The starting design is a nanobody (VHH) that sits against the beta strands of CdiIo1, from Pseudomonadota, and reaches the adjoining loops, using all three CDRs. The structures and binding effects described here are all computed, not measured.

Target sequence: MFDFEDEKPICLELCCLDRSNSPPAVIVKNPVWESISEGIRKVYKFGGFVRLSVNEPQSSLVRELSMDSLPGRFKLAVLTSSPNPKEEYLEWWESGGSHFRGGVRFGDDEFDSRAVCADISIAEAVFKELYETGGLDVGLAQMRSPWNPKL

Starting nanobody: QLQLQESGPGLVKPSETLSLTCTVSGGLFWLLSIYWGWIRQPPGKGLEWIGDILVNGRTRYNPSLENRVTISVDTSKNQFSLKLSSVTAADTAVYYCAKGNVYGPGGLLGGVRGQGTLVTVSS

Modelled complex:
């Protein structure tokens, strides 16, 4: 019994709405990974959203990771505690300096095709990083502000 | 199909607070990539962006109005609102609620909007 670890806990909250059913969104405090993974698979198949929020520590830069999904395609977004308004909302984009190829339909909306993902393994990897570490480092490398006019 | 409907008083006394609500029906109100917001058109003038909000509560305001403006969202009612304090005759305009995405052409001005409601500030 000689554990001197800093035991400040990471407290997460899962909020998941699966459009295959009529029930209200499911809220789970301190979820196990299997609950998050199941939510991701269901919304990828049927539509809906999976949101994983950081309740503790409140100093964490990442406040919430969201997968907003239609069947077979989705957007990933990160809400941050950054004091810079242009960095409070970040979203996943495909890697590697891609050129603009036009918009794609997403429900009643149109988004840059580079910000809409079809690869569920990308969502799983980003959610798993947040789950395991309470933050995002690798996951944030593929996120960008949509309000940055330089691109 | 998506519909936006403005509601609120059409007449506001000077120095009081203008308060409007937009009710959204249809569409994916829960999407985080969508701005919901307010624009206005004073008589004989062009459209003016007032501000907008993401469903997480993050707001952006026109710098010329930011000290008088509050926009809020109630996702349980599919509604978002505008409060504009300390109004004067210069705030008389047709007010529209509107939807835009974060990279849509023209932002909020290029998006879907309601029919508009005239608000007159009368002394």

Numbering runs sequentially along each chain, without an antibody scheme. In the binder's CDR1, Trp30, Leu31 and Leu32 gather around target Asp68. CDR2 meets target Leu79, Glu88 and Tyr89, while CDR3 reaches target Glu91, Asp109, Phe111, Pro146 and Trp147. Each mutant is built on and compared with the reference, meaning the best design so far.

The first mutant changes tryptophan 30 to histidine and arginine 60 to tryptophan, and is predicted to bind far worse. Trp30 lies against target Arg19, Gly48, Phe49 and Asp68, whereas Arg60 in CDR2 only grazes target Trp147. Losing the large indole ring is a plausible cause, but the mutant cannot be placed reliably, and either mutation could contribute.

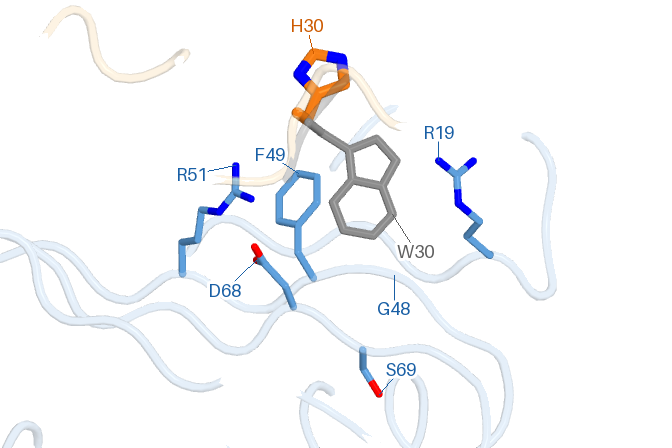
Tryptophan 30 to histidine, overlaid on the reference pose near target Arg19, Phe49 and Asp68, with the old side chain gray, the new one orange and target residues blue. In every panel, a dashed line is a polar contact in that particular model; the text counts only contacts that most of the models share.

Changing arginine 58 to histidine leaves computed binding about the same. This CDR2 residue trades its salt bridge to target Glu88 for a hydrogen bond and still rests against it. Either polar partner seems acceptable, and the reference keeps arginine.

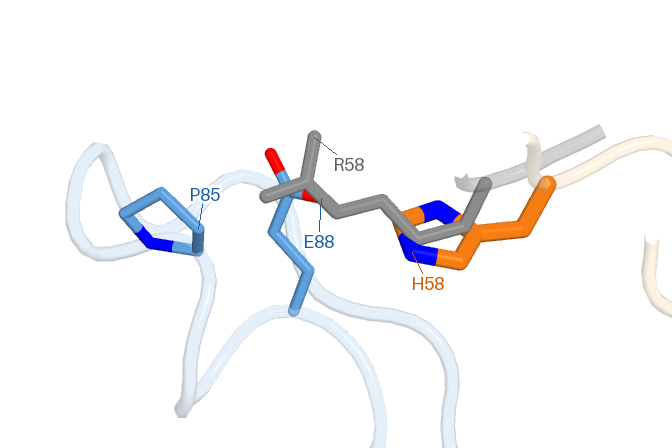
Arginine 58 to histidine beside target Pro85 and Glu88.

With serine 33 to aspartate and asparagine 56 to isoleucine, the design comes out far behind in the prediction. Ser33 normally touches target Lys75 and Phe111, and Asn56 touches target Leu79. Burying a new charge could be costly, but there is no trustworthy model of this complex to check that against.

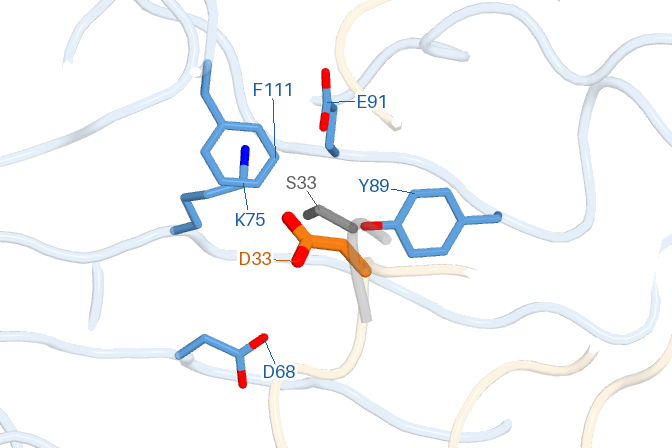
Serine 33 to aspartate among target Asp68, Lys75, Glu91 and Phe111.

Mutating leucine 32 to serine is predicted to improve binding. Leucine leans on target Leu79 and Tyr89. Serine gives that up, keeps the backbone hydrogen bond to target Asp68, and adds side-chain hydrogen bonds to target Ser66 and Asp68. Meanwhile, binder Ser33 and Arg58 pick up contacts with target Tyr89 and Leu79, respectively. A small hydroxyl side chain probably suits this polar spot and lets its neighbors settle closer. This mutant becomes the reference.

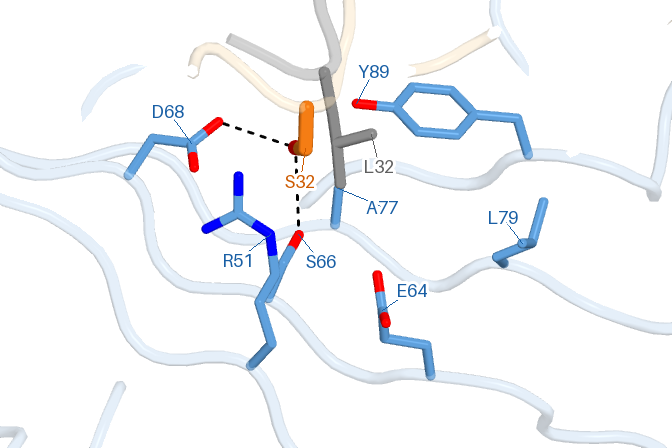
Leucine 32 to serine, with target Ser66, Asp68, Leu79 and Tyr89.

When lysine 99 to arginine is paired with valine 102 to proline in CDR3, computed binding goes down. Position 99 keeps its salt bridge to target Asp109, and position 102 still touches target Phe111. Elsewhere, some CDR1 contacts appear, but hydrogen bonds to target Ser66 and Thr80 disappear. Proline's rigidity or arginine's bulk may shift the fit, though the pair cannot tell us which.

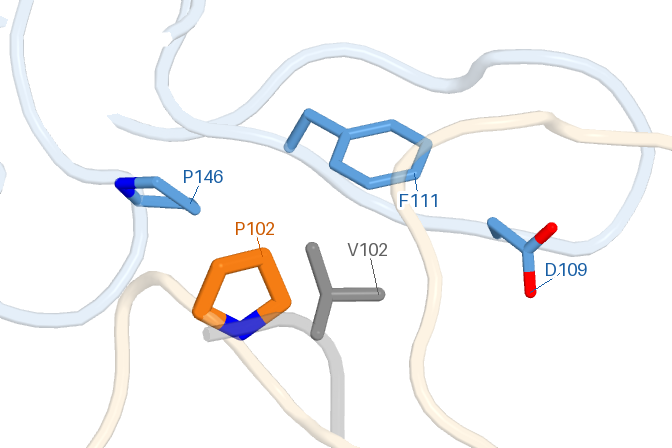
Valine 102 to proline near target Asp109, Phe111 and Pro146.

The serine 32 to methionine mutant underperforms in silico. Methionine reaches target Arg51, Asp68 and Leu79 but cannot make serine's side-chain hydrogen bonds, and the contacts that binder Ser33 and Arg58 gained are lost again. Together with leucine, it suggests that hydrophobic bulk here is worth less than a compact polar fit.

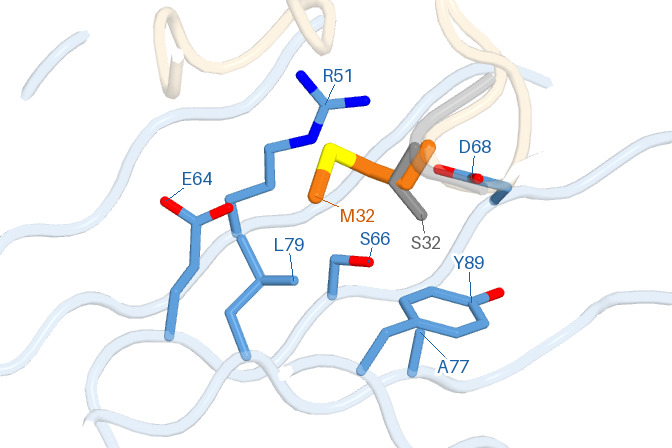
Serine 32 to methionine among target Arg51, Ser66, Asp68 and Leu79.

Switching isoleucine 34 to leucine makes no clear difference to predicted binding. Isoleucine, in CDR1, only brushes target Asp109 and Phe111, and leucine only brushes the aspartate. A conservative swap at so marginal a contact probably matters little, and Ile34 stays.

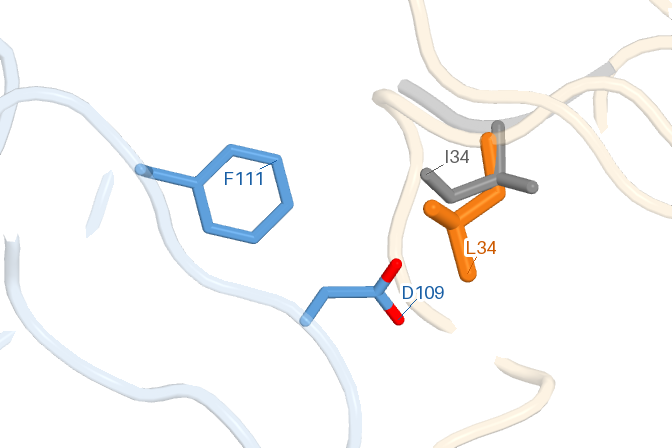
Isoleucine 34 to leucine beside target Asp109 and Phe111.

Glycine 104 to glutamate, together with proline 105 to methionine, comes out ahead in the prediction. In this stretch of CDR3, glycine has no stable partner and proline rests on target Trp147. Glu104 now skims that tryptophan, while Met105 contacts both it and target Lys86. Extra reach or an altered loop shape could explain the gain, which comes despite binder Ser32 losing its bond to target Ser66. Both mutations enter the reference.

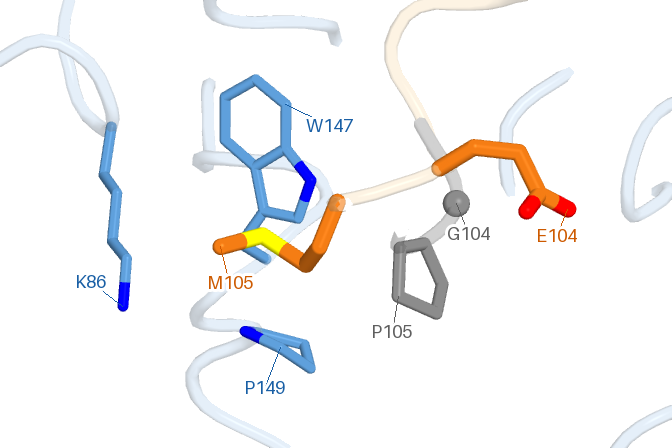
Glycine 104 to glutamate and proline 105 to methionine near target Lys86, Trp147 and Pro149.

Combining arginine 60 to asparagine with methionine 105 to proline finishes about level in silico. Neither residue at 60 engages the target consistently, and the restored proline drops methionine's contacts with target Lys86 and Trp147. That argues against crediting Met105 alone for the previous gain, although Glu104 has not been isolated either. The reference is unchanged.

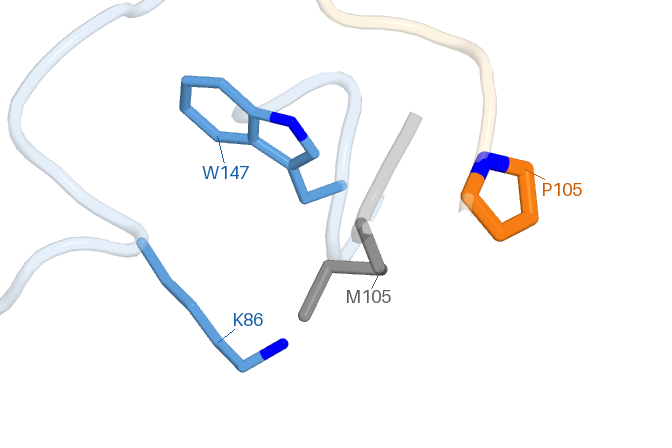
Methionine 105 to proline, with target Lys86 and Trp147.

Leucine 31 to aspartate plus tyrosine 103 to arginine is predicted to impair binding severely. Leu31 nestles among target Asp68, Phe106, Asp109 and Phe111. Aspartate gains a salt bridge to target Lys75 but abandons that packing and puts a negative charge near target Asp68. Tyr103 hydrogen-bonds to target Lys75 and Glu91 and lies against target Phe111 and Pro146; arginine forms a salt bridge with the glutamate and keeps the phenylalanine contact. The new ion pairs apparently cannot make up for the lost packing and charge repulsion, though each mutation's share is unknown.

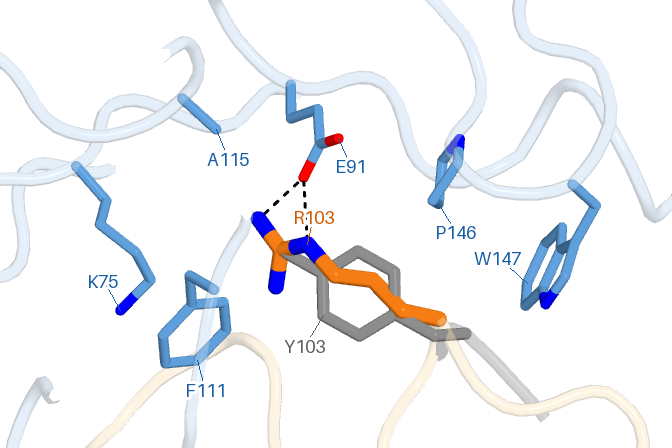
Tyrosine 103 to arginine among target Lys75, Glu91, Phe111 and Pro146.

On its own, tryptophan 30 to aspartate is predicted to bind worse. Aspartate retains the backbone hydrogen bond to target Arg51 and a contact with target Phe49, and adds a salt bridge to target Arg19. However, it no longer covers target Gly48 and Asp68, so a broad aromatic face seems more valuable here than a charge pair.

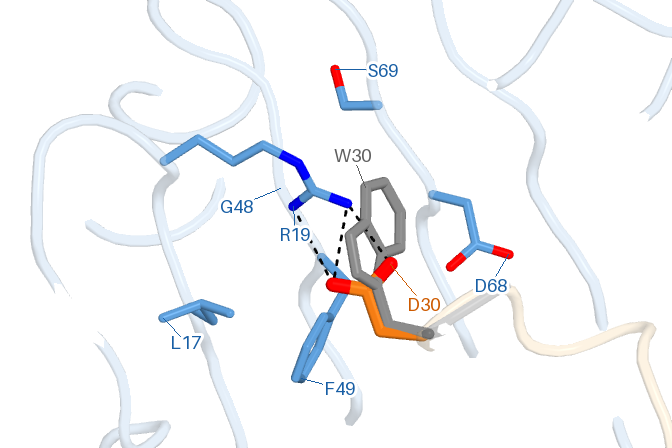
Tryptophan 30 to aspartate near target Arg19, Gly48, Phe49 and Asp68.

For tryptophan 30 to arginine with serine 32 to isoleucine, computed binding goes down sharply. The mutations remove both the ring lying on target Gly48 and Phe49 and the hydroxyl bonded to target Asp68. The result fits the single mutants at these positions, but the placement is too uncertain to describe new contacts.

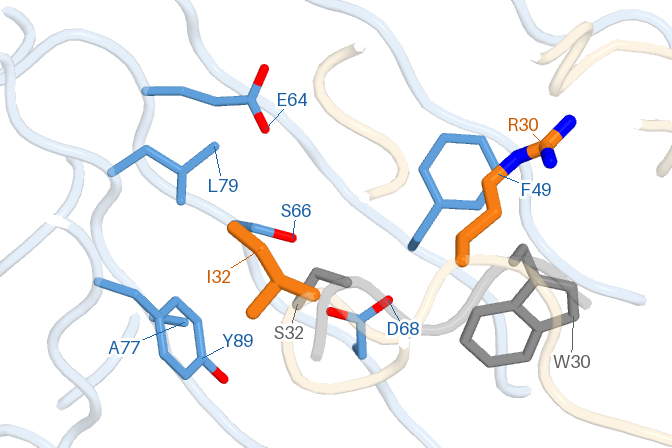
Tryptophan 30 to arginine and serine 32 to isoleucine, with target Phe49, Ser66, Asp68 and Leu79.

The leucine 54 to arginine mutant outperforms the reference in silico by a wide margin. By this stage Leu54, in CDR2, has no persistent target contact. Arginine lies along target Leu79 and forms a salt bridge with target Glu88, and binder Ser32 regains its bond to target Ser66. Arginine's long aliphatic stem and charged tip likely suit a hydrophobic patch next to an acid. The mutation is carried forward.

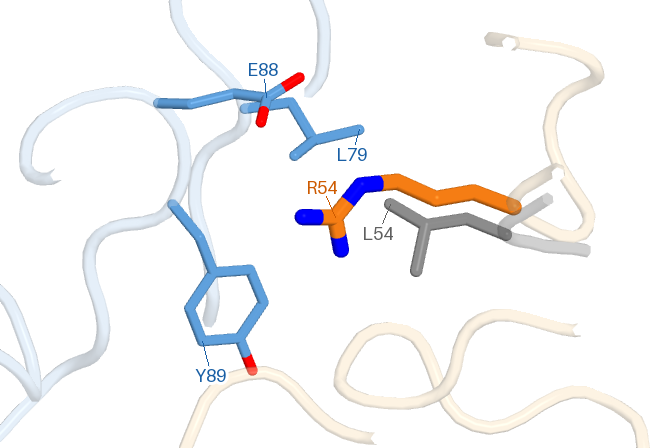
Leucine 54 to arginine beside target Leu79, Glu88 and Tyr89.

Pairing glycine 27 to arginine with serine 33 to asparagine puts the design far behind in the prediction. Gly27 in CDR1 scarcely reaches target Asp108, whereas arginine makes a backbone hydrogen bond to it and touches target Gly107. Asn33 keeps serine's contact with target Tyr89 and adds target Phe111. The bond to target Ser66 is lost, but other mutants tolerate that, so the contacts do not explain this drop.

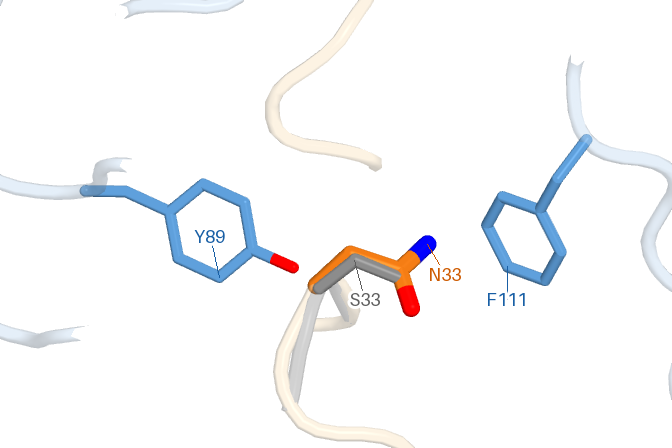
Serine 33 to asparagine, with target Tyr89 and Phe111.

A mutant carrying tryptophan 30 to asparagine and arginine 54 to tryptophan is predicted to bind worse. Asn30 adds a hydrogen bond to target Arg51 and still touches target Phe49, but leaves target Gly48 and Asp68. Trp54 rests on target Tyr89, forfeiting arginine's contacts with target Leu79 and Glu88. Both losses plausibly contribute, and neither mutation is kept.

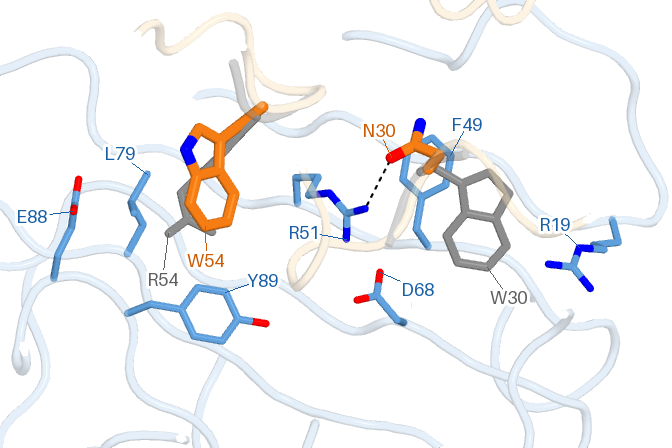
Tryptophan 30 to asparagine and arginine 54 to tryptophan, with target Phe49, Arg51, Glu88 and Tyr89.

The best design overall combines leucine 32 to serine, leucine 54 to arginine, glycine 104 to glutamate and proline 105 to methionine. It is predicted to bind far better than the start, with a confidently modelled interface.

Final nanobody: QLQLQESGPGLVKPSETLSLTCTVSGGLFWLSSIYWGWIRQPPGKGLEWIGDIRVNGRTRYNPSLENRVTISVDTSKNQFSLKLSSVTAADTAVYYCAKGNVYEMGGLLGGVRGQGTLVTVSS

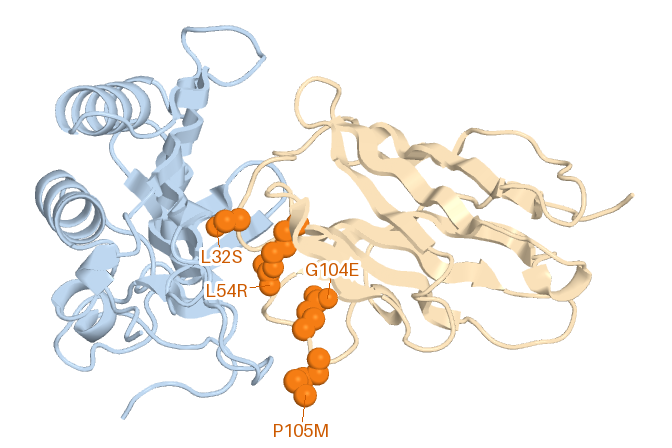
The final complex, with the target pale blue, the binder pale orange and the side chains that differ from the start as orange spheres.

For this target, the predictions favor a large aromatic at binder position 30 over target Gly48 and Phe49, a small hydrogen-bonding residue at 32 beside target Ser66 and Asp68, and arginine at 54 spanning target Leu79 and Glu88. Single mutants support each of these. Position 58 accepts arginine or histidine against target Glu88, and 34 accepts isoleucine or leucine.

Less certainly, because the evidence comes from paired mutations, they favor keeping hydrophobic Leu31 against target Phe106 and Phe111, small residues at 27 and 33, Lys99 opposite target Asp109, and Tyr103 bonding to target Glu91. They also favor Glu104 with Met105 near target Trp147, though the methionine looks dispensable. The things to avoid, in these models, are hydrophobic bulk at 32, an acid at 31 next to target Asp68, and trading a well-packed aromatic or aliphatic side chain for a salt bridge.